# Mutating a nanobody against an ArsR family regulator

The target was an ArsR family transcriptional regulator from Pleomorphomonas, or possibly one domain of it. Its site combined helices bearing greasy and charged side chains with a short loop and the C-terminal tail.

Target sequence: MTDFATRVREEARLIILRTLAGEASASSNSSLLQSALESWGISKSREWVHAELRQLADVGAVTAEAQGSVLLVTLTQRGLDHVDRKIALDGVKRPSLSIV

Starting nanobody (VHH) sequence: QVQLVESGGGSVQAGGSLRLSCAASGSIIDFSQVGWFRQAPGKEREGVAALLVLFGNTYYANSVKGRFTVSLDNAKNTVYLQMNSLKPEDTALYYCAASEEAFKGLEGLGKSQYWGQGTQVTVSA

This is the structural model for those sequences.
Amino acid sequence: MTDFATRVREEARLIILRTLAGEASASSNSSLLQSALESWGISKSREWVHAELRQLADVGAVTAEAQGSVLLVTLTQRGLDHVDRKIALDGVKRPSLSIV
Amino acid sequence: QVQLVESGGGSVQAGGSLRLSCAASGSIIDFSQVGWFRQAPGKEREGVAALLVLFGNTYYANSVKGRFTVSLDNAKNTVYLQMNSLKPEDTALYYCAASEEAFKGLEGLGKSQYWGQGTQVTVSA
């Protein structure tokens, strides 16, 4: 991985998974996830966010279902396992090792 | 295997300025977050400033806001901490830190994987 756009996508994908992992229901929607990304300085269109969510679904990290203008998104066990470093999903930033 | 080497510390009178530098042996752009810690004698290490490498967001401890600025020069592979309006309370050993994962704020900066050996800053009254 070397280009800027690819690095941004990989970072955003991990942020999405961590955001979902922090939700009590492990679920959110694309509008809320777009806002979460904006709080990190990642200002992207809804369409960009939808493309990233579908890529995460393609690797099995989330489920994504269309509901009106947004996607309903739920973290899968596979996505959680990536966050916990039990597996490594292609195209998603690998979480750092935690001392805690 | 990244090594971080700080420089630019020294002694200065209150109200003065210093700029700390942190040179990385690897590519600094490969990290998600860089930042600065400090530790005064007899005190716990505290986060001072952090910068998100890809996004440019910066975070500061309340005690240094408006006086310190963290920045990154990708061409020089160096992280800087500009310290203005220095106070005796700023006397500490300042450490550069780098993390492979981004965290919002200073809260997660302590989980950084790479640390420098530190550079001493002494501010006399």

Residues are numbered sequentially along each chain, without an antibody numbering scheme, and all mutations were in the binder. Every structure and outcome here is a computed prediction that no experiment has verified.

## Q113N

In CDR3, Q113 hydrogen-bonded to target S96 and the backbone of L97. Adding Q113N was predicted to leave binding about the same. The shorter amide kept only the L97 bond, suggesting that the other mattered little. The mutation was not kept.

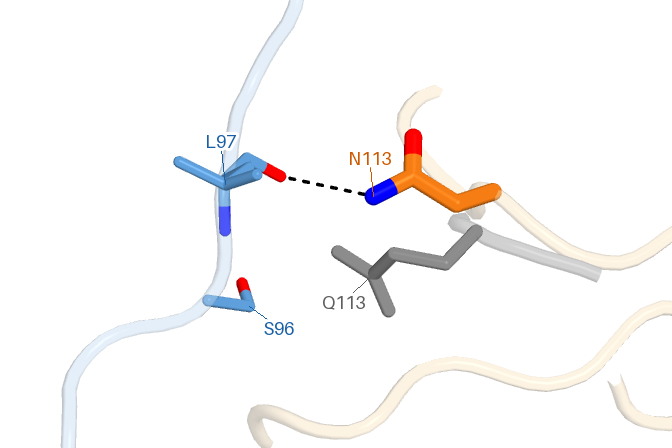
Q113N, with the old side chain gray, the new one orange, and target S96 and L97 blue. Dashes in these pictures mark polar contacts in a single prediction; the discussion ignores those that don't recur across predictions.

## S32D

In CDR1, S32 hydrogen-bonded to target E11 and K93. When S32D was evaluated for binding, the prediction was unfavorable. The variant could not be placed reliably, so its contacts were unknown. A hydroxyl can partner both an acid and a base, whereas aspartate probably repelled E11. Serine stayed.

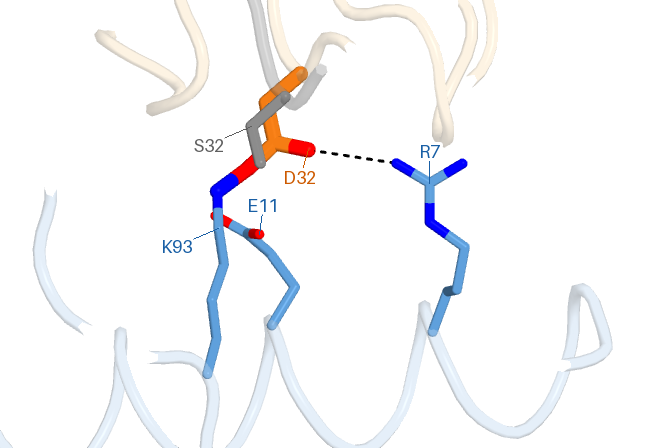
S32D beside target R7, E11 and K93.

## D30Y

D30, also in CDR1, only grazed target R7. The predicted effect of D30Y was neither stronger nor weaker binding. Tyrosine merely brushed target M1 and R7, apparently too peripheral to help, while binder E101 lost contact with target L14. Aspartate was retained.

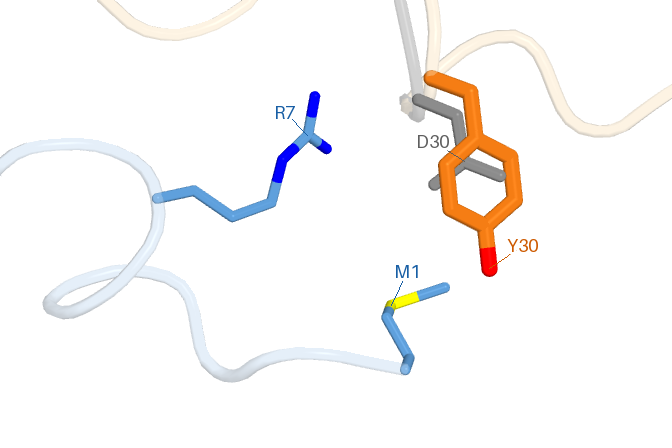
D30Y with target M1 and R7.

## K104P

In CDR3, K104 hydrogen-bonded to target S39 and lay against W40. Introducing K104P was expected to weaken binding. No dependable complex emerged, and lysine stayed. Proline lacks lysine's reach and hydrogen-bond donors, and it may also have distorted the loop.

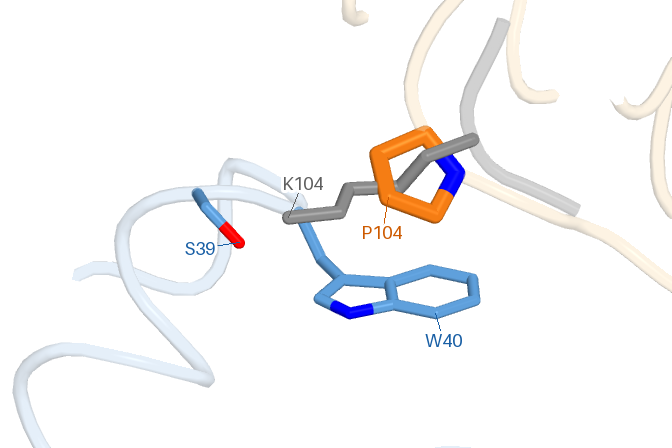
K104P near target S39 and W40.

## I29L, S32N and F55H

The backbone of I29 bonded to target R7, S32 bridged E11 and K93, and F55 in CDR2 rested on target V8, E11, G41 and I42. For I29L, S32N and F55H together, the computed verdict was unfavorable. The binder's position became uncertain, and the set was dropped. Disturbing the serine's bonds or making the ring more polar could have hurt, but neither change was isolated.

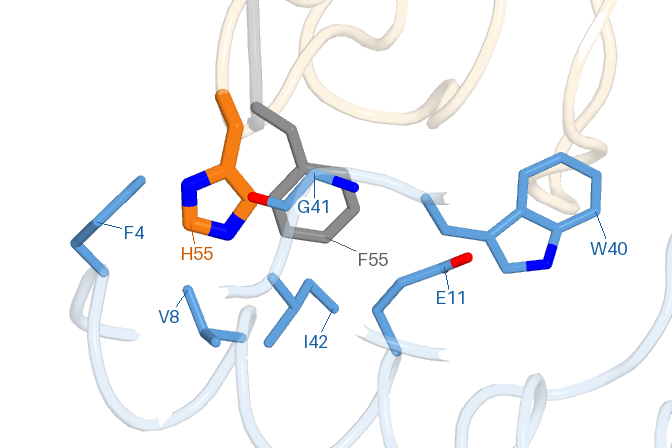
F55H among target F4, V8, E11, W40, G41 and I42.

## L52I

In CDR2, L52 leaned on target W40. The expected effect of L52I on binding was negligible. Isoleucine touched the same ring, which seemed to accept either hydrophobic shape. Leucine remained.

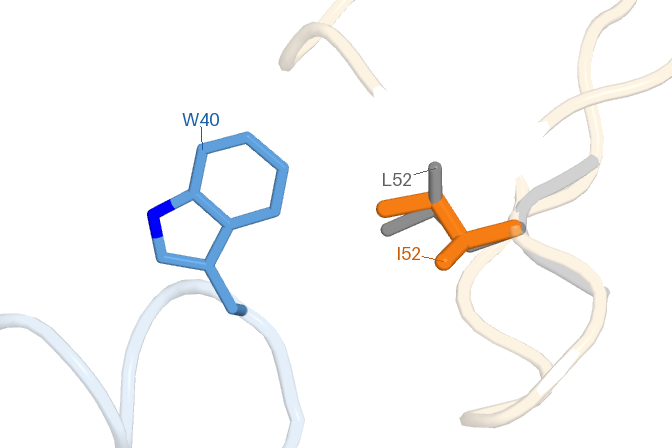
L52I next to target W40.

## F31W and E100L

F31 in CDR1 skimmed target R7, and E100 in CDR3 bonded through its backbone to target K93. Adding F31W and E100L made little difference to modelled binding. The backbone of W31 took over the R7 bond from binder I29, and L100 kept the K93 bond, which needed no particular side chain. Neither mutation was adopted.

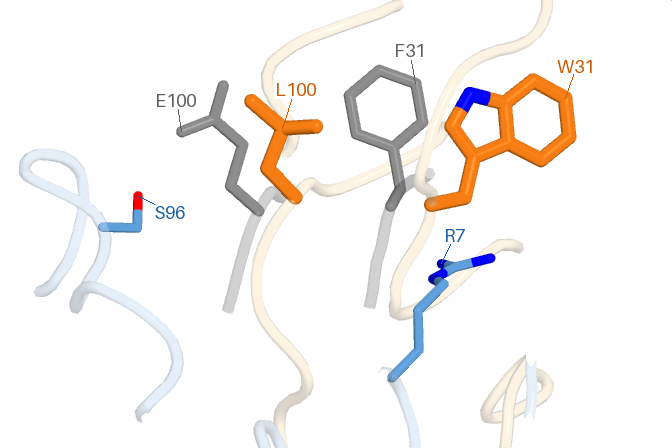
F31W and E100L with target R7 and S96.

## F55M and K104R

F55 covered the patch around target V8 and I42, while K104 engaged target S39 and W40. F55M and K104R were assessed together, and the prediction was unfavorable. No trustworthy arrangement was found, and both were discarded. Since hydrophobicity and charge were preserved, shape may have mattered at one or both positions.

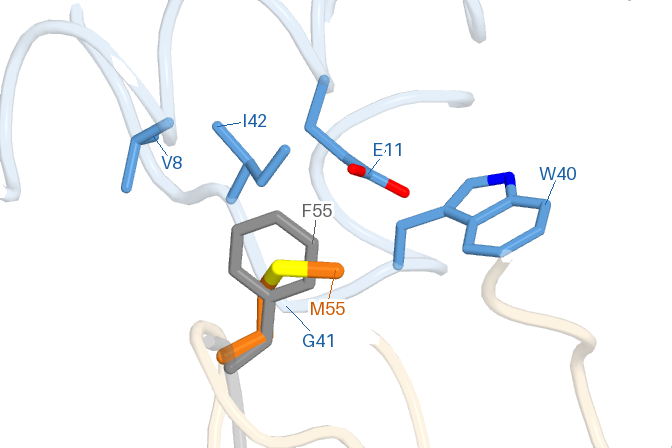
F55M among target V8, E11, W40, G41 and I42.

## E101D and K104P

E101 in CDR3 formed a salt bridge with target R18, touched L14 and hydrogen-bonded to S96, while K104 met target S39 and W40. The predicted result of E101D with K104P was weaker binding. The complex was poorly defined, and the pair was dropped. Because K104P had already fared worse alone, this said little about E101D.

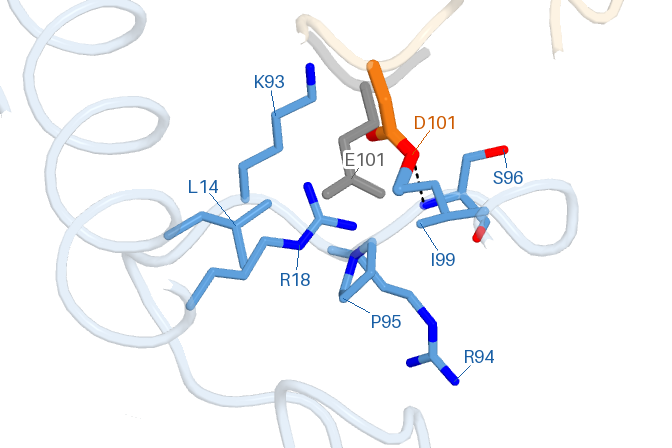
E101D with target residues including R18, S96 and I99.

## L54D, S99Q and E101H

L54 in CDR2 sat against target F4, R7 and E11. In CDR3, S99 grazed target S96, and E101 held R18 and S96. Introducing L54D, S99Q and E101H was predicted to loosen binding. The variant found no convincing placement. An acid near target E11, or the loss of one near R18, could have been responsible. The starting sequence remained the best design so far.

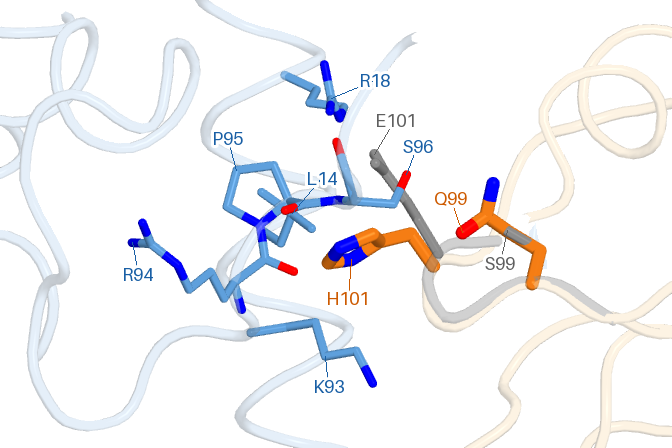
E101H and S99Q laid onto the earlier design's pose, near target L14, R18 and S96.

## I29L, S99M and E101D

I29 made its backbone bond to target R7, S99 scarcely reached S96, and E101 contacted L14, R18 and S96. For I29L, S99M and E101D, the binding prediction was strongly favorable, making this the best design so far.

L29 kept the backbone bond, and M99 had no consistent partner. D101 retained the R18 salt bridge and a bond to the S96 backbone while nestling against target S96 and I99. In CDR2, L54 gained contact with target V8, F55 with A12, and N57 bonded to the G41 backbone. The shorter acid may have let the binder settle closer, although no mutation could be credited individually.

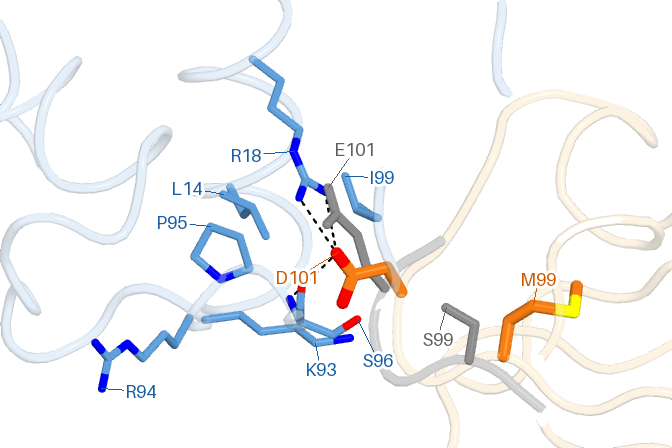
E101D and S99M with target residues including R18, S96 and I99.

## L54Y

L54 now touched target F4, R7, V8 and E11. The computed effect of L54Y was stronger binding, and the mutation was carried forward. Tyrosine met the same residues, so its broad ring probably covered this helix face more fully.

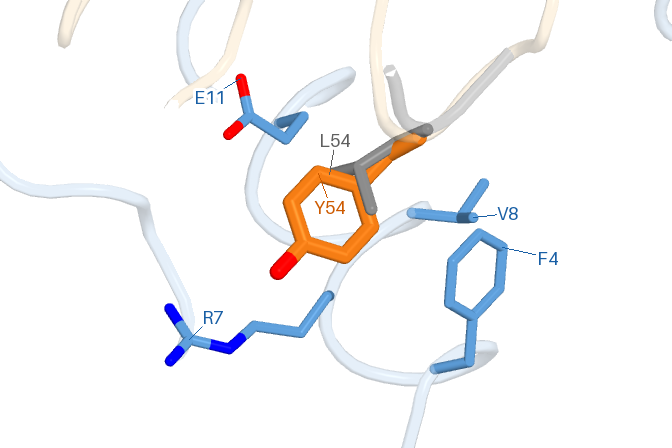
L54Y against target F4, R7, V8 and E11.

## M99S and K111L

Neither M99 nor K111 in CDR3 had a lasting target contact, though K111 had originally touched target V100. Adding M99S and K111L was expected to tighten binding, and this became the best design so far. Neither new residue engaged the target consistently. Elsewhere, the backbone of binder A102 gained a bond to target R18, while D101 lost its salt bridge. These contacts did not clearly explain the gain.

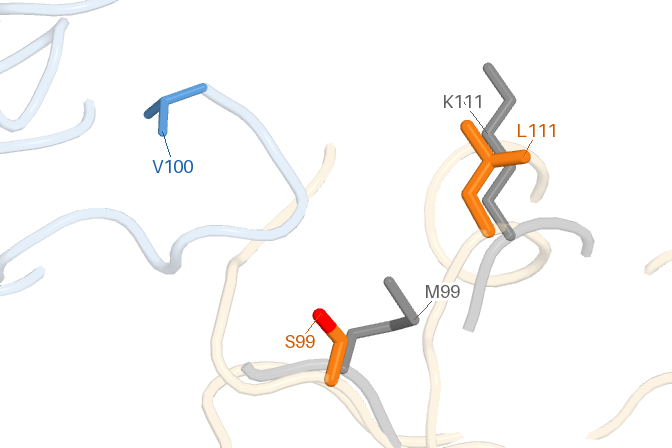
K111L and M99S with target V100.

## A102E

In CDR3, A102 rested on target W40 besides bonding to R18. On evaluation of A102E, the prediction was strongly unfavorable. Glutamate still touched W40 and formed a salt bridge with target K93, but it lost the R18 bond and approached the negative charge of target E11. Binder F55 also lost contact with target V8 and A12. Repulsion and crowding probably outweighed the new bridge, and alanine stayed.

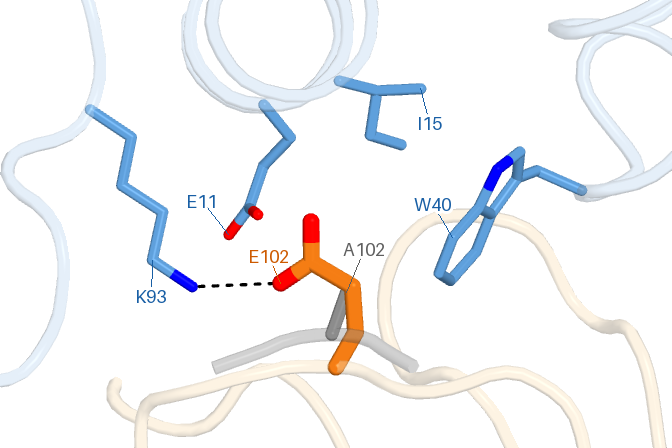
A102E among target E11, I15, W40 and K93.

## D30W, E100Y and D101F

D30 had no regular partner, the E100 backbone bonded to target K93, and D101 hydrogen-bonded to target S96 and S98 while touching I99. The expected result of D30W, E100Y and D101F was much weaker binding. No reliable complex formed in the model, and all three were rejected. Positions 30 and 100 had tolerated other substitutions, making the loss of D101's polar bonds the leading, though unproven, explanation.

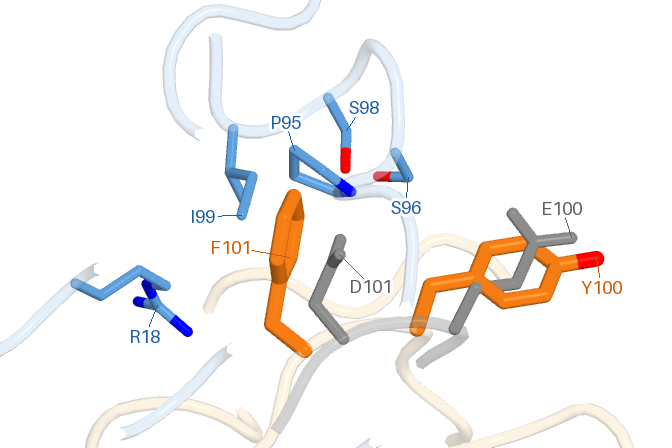
D101F and E100Y laid onto the earlier design's pose, near target R18, S96, S98 and I99.

## S32G

S32 still linked target E11 and K93. Introducing S32G was predicted to make binding far weaker. Glycine hardly reached either residue, and binder A102 lost its contacts with target R18 and W40. Gains elsewhere, including the restored D101 salt bridge, apparently could not replace the hydroxyl. Serine was kept.

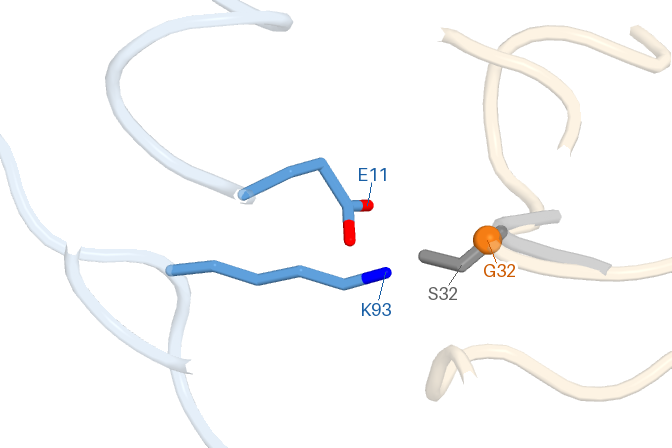
S32G beside target E11 and K93.

## The resulting design

The overall best design came from the M99S and K111L variant. It differed from the start by I29L, L54Y, E101D and K111L, and was predicted to bind far better, with a confidently modelled interface.

Final sequence: QVQLVESGGGSVQAGGSLRLSCAASGSILDFSQVGWFRQAPGKEREGVAALLVYFGNTYYANSVKGRFTVSLDNAKNTVYLQMNSLKPEDTALYYCAASEDAFKGLEGLGLSQYWGQGTQVTVSA

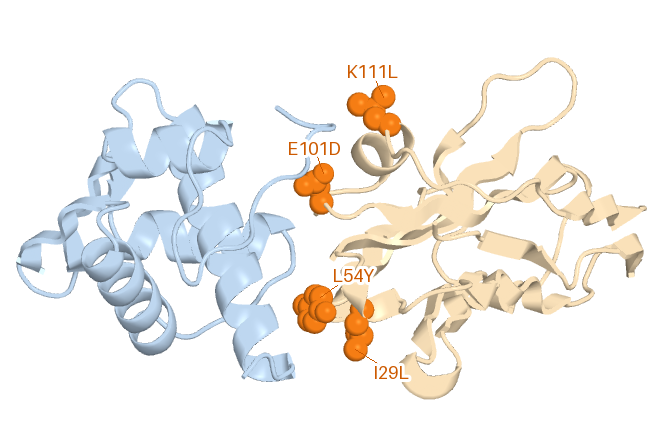
The whole final complex, with the target pale blue, the binder pale orange, and side chains that differ from the start as orange spheres.

## What this target wants from a binder

The predictions favored aromatic residues at binder positions 54 and 55, covering the target helix from F4 to I15, and serine at 32 to bridge target E11 and K93. In CDR3, they favored designs with aspartate at 101 facing target S96 and S98, a small alanine at 102 against W40, and lysine at 104 reaching S39 and W40.

Binder positions 30, 31, 52, 100 and 113 tolerated substitutions without predicted benefit. The predictions argued against acids near target E11, removal of the hydroxyl at 32, and proline at 104. Less certainly, since those mutations came in combinations, they also discouraged replacing F55 or putting a ring at 101.